# Editing an antibody against late control gene D protein

The starting design is an antibody Fv that sits against a largely helical surface of late control gene D protein (GPD) from Rhodanobacteraceae.

Target: MKLQIEGQSLRVRIGEVELASLLVGQPVVSHTRFTHDMSLSCTLRAVAGAAARFSGPAVAWTIDLPEDSLRAYAATLPSRDGLTFVLESGEGEPLELLFDVDVRDSVRHRRAK

Starting design: VH: EVQLVQSGAEVKKPGSSVKVSCKASGYTFTDDFYSWVRQAPGQGLEWMGVILPGLDYTNYAQKFQGRVTITADESTSTAYMELSSLRSEDTAVYYCARHSARRRPGNIYWGQGTLVTVSS VL: NFMLTQPHSVSESPGKTVTISCTRSSGSFSDFYVQWYQQRPGSAPTTVIYESKNRPSGVPDRFSGSIDSSSNSASLTISGLKTEDEADYYCQSFYSTEAWQVFGGGTKLTVL

Predicted complex (target, then binder):
């Protein structure tokens, strides 16, 4: 899992093996230890329903992605496109959540039939 | 009711190929992952690869890359595993296993197994 | 890339409790589900635990799964051990650079 943050834009990028795990119901987790006393975990889950969600305390993120959106997106791979969600972040500018599968990894795993 | 019915036992010569079938019933064939797992006599379980028929997605264990081909026929709800360039060490029982990911938490269902004997 | 390590064999008396361990070499079991399969001689495997702790319909509640994050191990526990529980037991987990699914080497349970 790769995470990129730029202002109110959060991009999540995974590989094909991670996507396969996500679609089988295995959550995808990334851990980073910044210091002895500070770390971040980020858990990506496929969930029922139509809405993406961002939740959890500042050090333990949970990102819920709609299962049907993930399956529809996976059917288009390999693709340079991704999924985009706009999430309310309180009174300010909303959080733009971008999700994609690494196109190089997708081409390596998915060849023309 | 979920059932996986595999093709019958086969005897093959070294250097030939074998294609084992796994017919699924019960749930929608295209919603689930189908893994192939083999077991040599007196040995453990060894994962070979997987297909998700609805997404045209396959992934193979590195050991079998280039020798294994996993396919599916949606019209007959049947998954297939073909192993080429057979050797005596490929003698094993070959299982299909269905992972029901859309019904969380999913169960894994196993076929009855197919004995493939490679002998000269 | 990771490995799952199981003891080669365990034994216990009828009515007692046995625990079969599965240790993951890299990545945490707090992040990756473990599956447990029972295989009797001459039979196909059957699932006894899925997603680390859940029992399929028809599996007795004396079978339980657990995770110990501090030792990075998963355990299958069988209480009230019966002679019919004598089988090989395999753990399996997900995500490897060489294979999407990885099996442990298996544990032969003998009921004495």

Numbering is sequential along each chain. Heavy-chain F33 and light-chain W100 cover the target helix bearing A20, L23 and V24. Heavy-chain CDR-H2 reaches target A74, A75 and R110, while light-chain CDR-L1 lies along target Q26 to H31. All structures and binding changes here come from a computer model's assessment of each interface, not from measurement.

## 1. Heavy-chain H99Q

Q: What happens when glutamine replaces this CDR-H3 histidine?

A: The modelled interaction gets much stronger, and this mutant becomes the parent sequence. Both side chains rest against target V24. Elsewhere, heavy-chain T58 and N59 gain target H109 and light-chain F94 reaches V24, although heavy-chain R102 loses its salt bridge to target D68. Flexible glutamine may let neighbouring loops settle better.

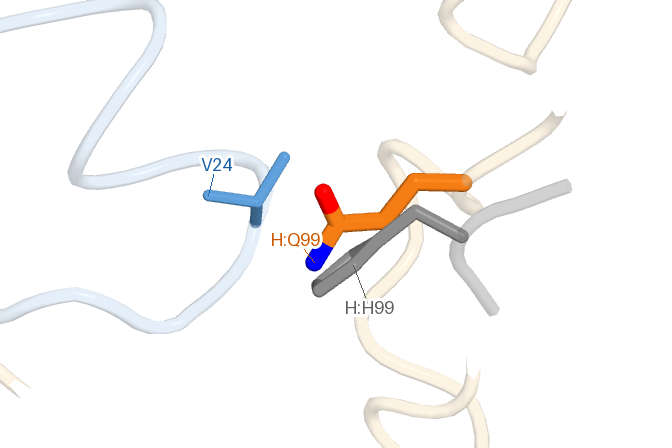
Heavy-chain H99Q beside target V24, with the old side chain gray, the new one orange and the target blue. Only one of the repeated predictions is pictured each time, with dashes for its possible hydrogen bonds; a bond that most other predictions lack is treated as absent in the text.

## 2. Heavy-chain G54T + N59G + R102S + light-chain S96T

Q: How do these edits across CDR-H2, CDR-H3 and CDR-L3 fare?

A: The predicted effect is strongly negative, so the parent sequence stays. No reliable pose emerges. Heavy-chain R102S removes a like charge near target R71, but N59G removes a side chain that meets target H109. No single edit can be blamed.

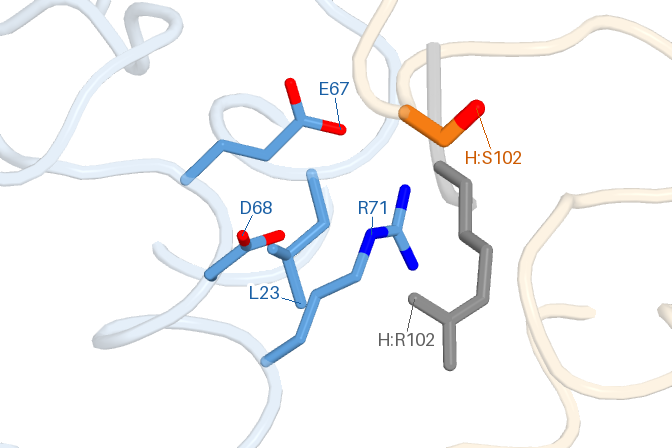
Heavy-chain R102S with target L23, E67, D68 and R71.

## 3. Heavy-chain S100G

Q: What does removing this CDR-H3 side chain do?

A: The modelled interaction gets stronger, and the edit is kept. Serine grazes target L23 and V24, and glycine only V24. Light-chain Y95 takes over from light-chain W100 against target V17. Glycine's small size or backbone freedom may help the loop fit.

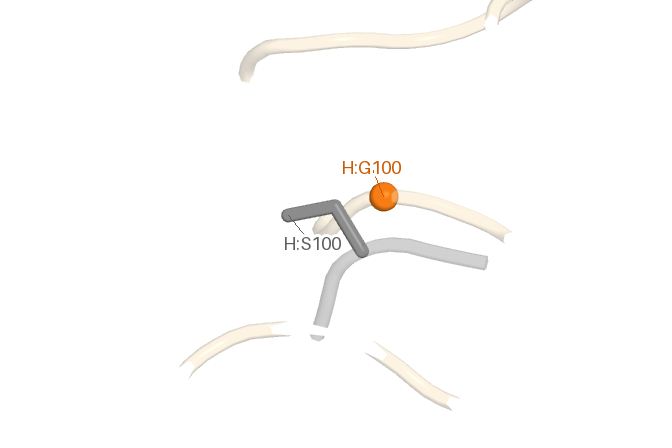
Heavy-chain S100G, with no target residue near enough to draw.

## 4. Heavy-chain G106R

Q: What if another CDR-H3 position trades glycine for arginine?

A: The modelled interaction gets much weaker, and the edit is dropped. Glycine has no stable contact, whereas arginine hydrogen-bonds to the backbone of target V24. However, heavy-chain F33 loses target A20 and L23, and heavy-chain Y57 loses target E16. The new bond apparently cannot repay that packing.

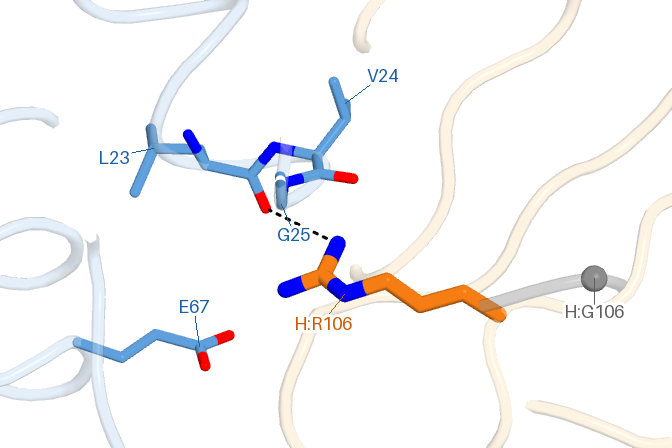
Heavy-chain G106R with target L23, V24, G25 and E67.

## 5. Light-chain A99F

Q: How does an aromatic ring do at this CDR-L3 position?

A: Its predicted effect is strongly negative, so alanine stays. Unlike alanine, phenylalanine lies against target V17, A20, S21 and V24. But the antibody shifts, separating heavy-chain F33 from target A20 and L23, and heavy-chain L55 from target A74. The ring probably competes for a surface that is already covered.

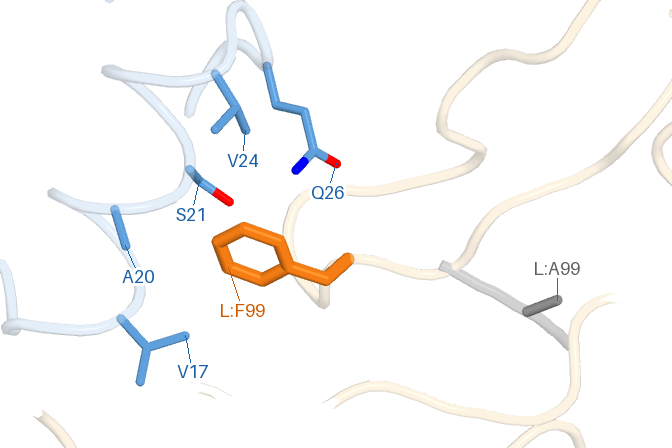
Light-chain A99F near target V17, A20, S21 and V24, with the old binder laid onto the new pose.

## 6. Light-chain F94N

Q: What follows when a CDR-L3 ring becomes a small amide?

A: The modelled interaction becomes far weaker, and the mutant is discarded. Phenylalanine sits against target V24 and Q26; with asparagine, the antibody cannot be placed reliably. This suggests that the position needs a large nonpolar surface.

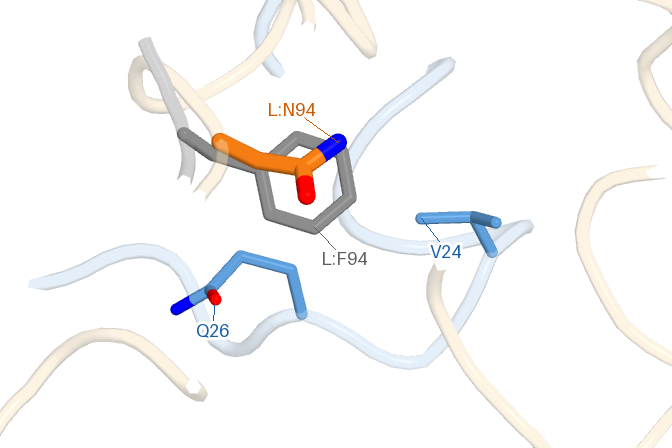
Light-chain F94N laid onto the earlier pose, with target V24 and Q26.

## 7. Heavy-chain L52T + D56G + N59W + R103K

Q: How do three CDR-H2 edits combine with a CDR-H3 lysine?

A: The predicted effect is negative, and none is kept. Heavy-chain K103 gains a salt bridge to target D68 and a backbone hydrogen bond to E67. Meanwhile, D56G removes the salt bridge to target K113, N59W trades target H109 for V17, and L52T gives up faint contact with target L23 and R71. The losses seem to outweigh the gains.

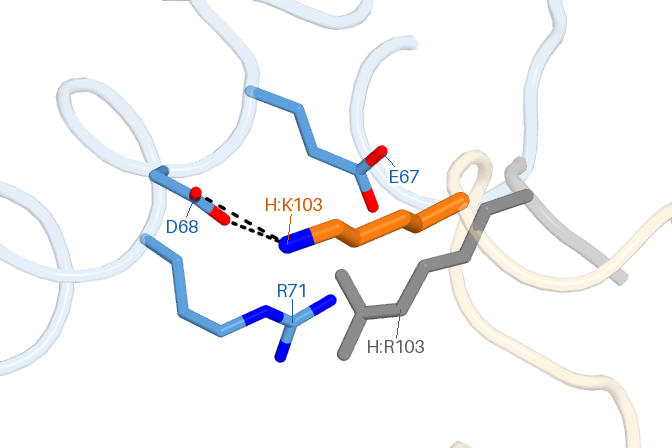
Heavy-chain R103K with target E67, D68 and R71.

## 8. Heavy-chain L52E + D56E + G100Y + light-chain F94Q

Q: What about glutamates in CDR-H2, tyrosine in CDR-H3 and glutamine in CDR-L3?

A: The modelled interaction gets much weaker, leaving the parent sequence unchanged. The pose is uncertain. Possible causes include charge beside target L23, bulk beside target V24 and the loss of the light-chain F94 ring.

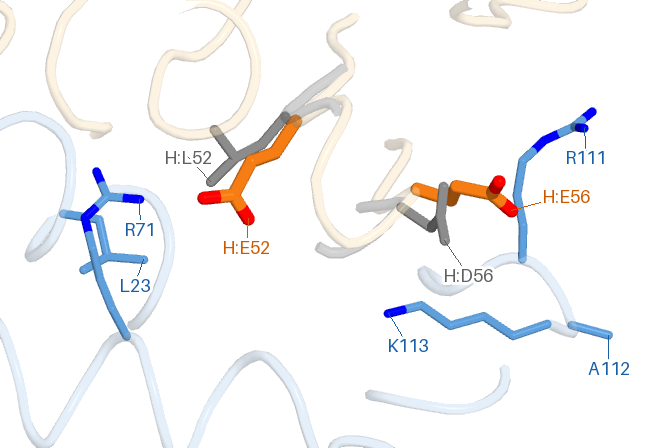
Heavy-chain D56E + L52E laid onto the earlier pose, with target L23, R71, R111 and K113.

## 9. Light-chain E51H

Q: What does histidine do in place of this CDR-L2 glutamate?

A: The predicted effect is strongly negative, so glutamate stays. A glancing contact moves from target G25 to V24, and light-chain F94 loses its hold on V24. These small changes do not fully explain the drop.

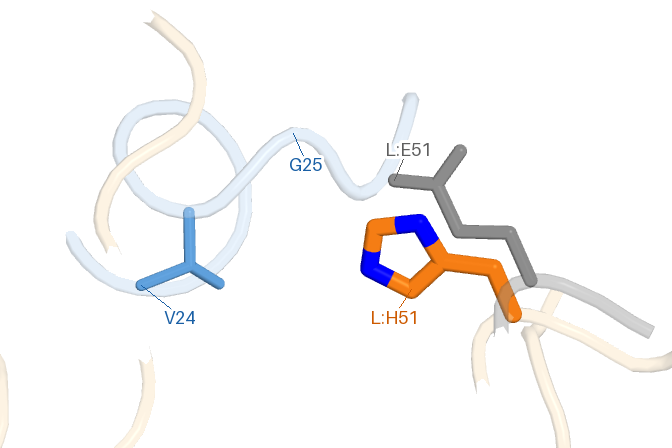
Light-chain E51H with target V24 and G25.

## 10. Heavy-chain L55I + T58I + A101V + light-chain W100V

Q: How do branched nonpolar side chains fare across CDR-H2, CDR-H3 and CDR-L3?

A: This mutant's modelled interaction is far weaker, and it is set aside. Light-chain W100 covers target A20, S21 and V24 and hydrogen-bonds to S21; valine keeps none of this. The pose shifts, with heavy-chain I55 losing target A74 and A75, and heavy-chain I58 losing target H109. The missing tryptophan is a plausible cause, but it is not isolated.

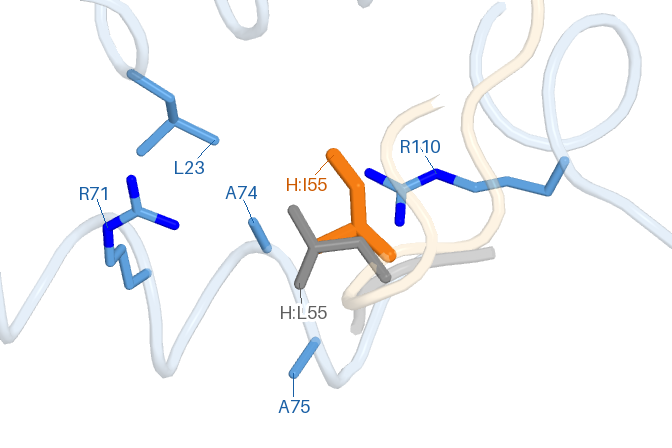
Heavy-chain L55I with target L23, R71, A74, A75 and R110.

## 11. Heavy-chain A101V

Q: What does this CDR-H3 edit do alone?

A: Its predicted effect is strongly negative, and the parent sequence stands. Both alanine and valine merely brush the target around L23 and R71. Heavy-chain F33 loses target L23, and heavy-chain D56 loses its salt bridge to target K113. With these neighbours, the extra bulk may displace the loops.

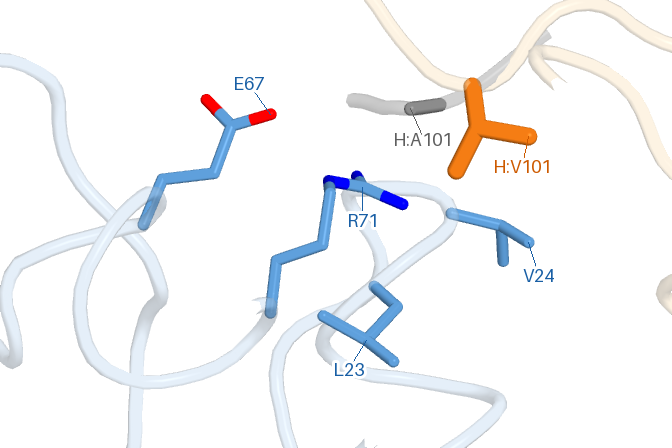
Heavy-chain A101V with target L23, V24, E67 and R71.

## 12. Heavy-chain L52V + R102Q + light-chain Y33L + Y95I

Q: What happens when side chains shrink in four different loops?

A: The modelled interaction gets much weaker, and nothing carries forward. No dependable pose is found. In the parent sequence, light-chain Y33 lies on target Q26 and P27, light-chain Y95 on target V17, and heavy-chain R102 on target G25. Smaller replacements may fail to fill those spaces.

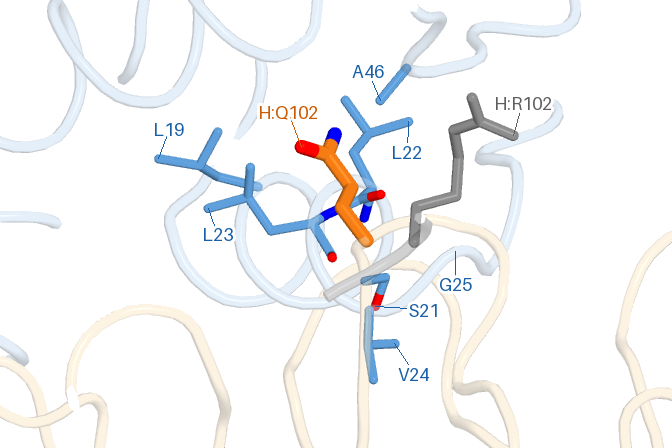
Heavy-chain R102Q laid onto the earlier pose, with target residues including L23, V24 and G25.

## 13. Heavy-chain L55I + Y57F + N59Y + A101V

Q: What does the CDR-H3 valine do alongside three CDR-H2 edits?

A: The predicted effect is positive, and this mutant becomes the parent sequence. Heavy-chain V101 now settles against target V24 and G25, while heavy-chain I55 preserves leucine's contacts. Heavy-chain F57 and Y59 both reach target V17, giving up R110 and H109 respectively, and light-chain Y95 lets go of V17. Since valine alone is unfavourable, its fit probably depends on the reshaped CDR-H2, and the credit belongs to the combination.

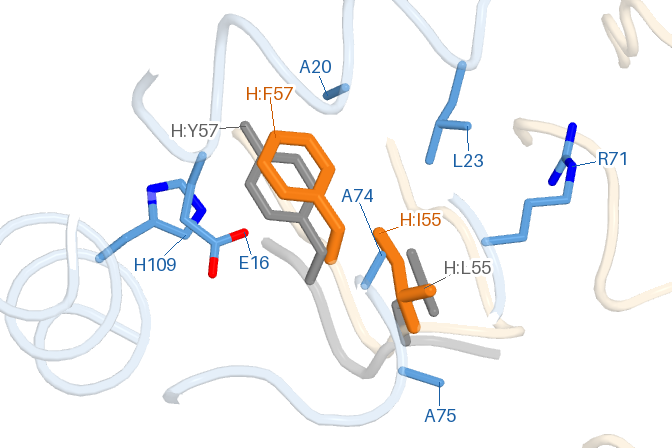
Heavy-chain L55I + Y57F with target residues including E16, A20, A74, A75 and H109.

## 14. Heavy-chain V101T + light-chain F32Y + Y33F + W100I

Q: What comes of changing hydroxyls in CDR-H3 and CDR-L1 while putting isoleucine in CDR-L3?

A: The modelled interaction gets much weaker, so the edits are dropped. Both light-chain CDR-L1 rings keep their contacts, but light-chain I100 loses tryptophan's grip on the target helix. Heavy-chain T101 trades target V24 and G25 for a hydrogen bond to E67, and heavy-chain F33 and Q99 also lose helix contacts. Uncovering that nonpolar surface is the likely cost.

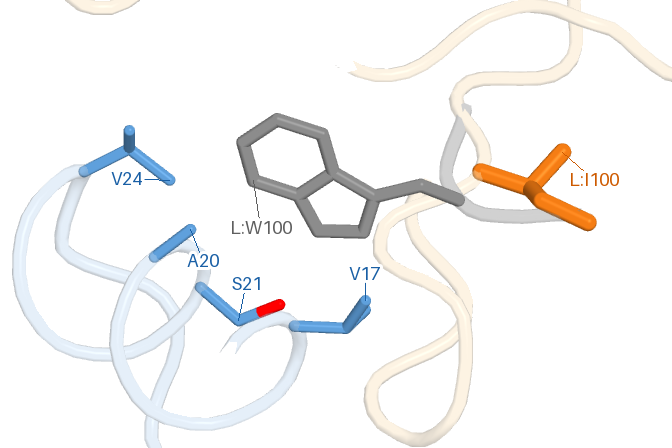
Light-chain W100I with target V17, A20, S21 and V24.

## What the predictions favor

The best design is mutant 13, carrying heavy-chain L55I + Y57F + N59Y + H99Q + S100G + A101V. Its modelled interaction is much stronger than the starting design's, and its interface is confidently predicted.

Final design: VH: EVQLVQSGAEVKKPGSSVKVSCKASGYTFTDDFYSWVRQAPGQGLEWMGVILPGIDFTYYAQKFQGRVTITADESTSTAYMELSSLRSEDTAVYYCARQGVRRRPGNIYWGQGTLVTVSS VL: NFMLTQPHSVSESPGKTVTISCTRSSGSFSDFYVQWYQQRPGSAPTTVIYESKNRPSGVPDRFSGSIDSSSNSASLTISGLKTEDEADYYCQSFYSTEAWQVFGGGTKLTVL

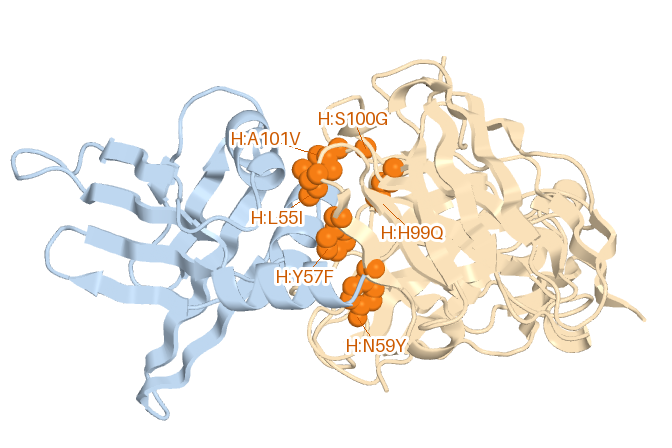
The final complex, with the target pale blue, the binder pale orange and side chains that differ from the start as orange spheres.

The predictions favor aromatic cover over target V17, A20, L23 and V24, supplied by heavy-chain F33, F57 and Y59 and light-chain F94 and W100. The tryptophan also hydrogen-bonds to target S21. In heavy-chain CDR-H3, they favor glutamine at 99 and glycine at 100, accepting valine at 101 only alongside the final CDR-H2 edits.

On one flank, heavy-chain I55 offers a nonpolar side chain to target A74 and A75, and CDR-H2 makes backbone hydrogen bonds to target H109 and R110. On the other, light-chain D31 hydrogen-bonds to target Q26 and H31, while the light-chain F32 and Y33 rings cover Q26.

The predictions disfavor a small polar residue at light-chain 94, histidine at light-chain 51 and combinations that remove light-chain W100. They also disfavor bulk at heavy-chain 106 or light-chain 99, where new contacts come at the expense of existing packing.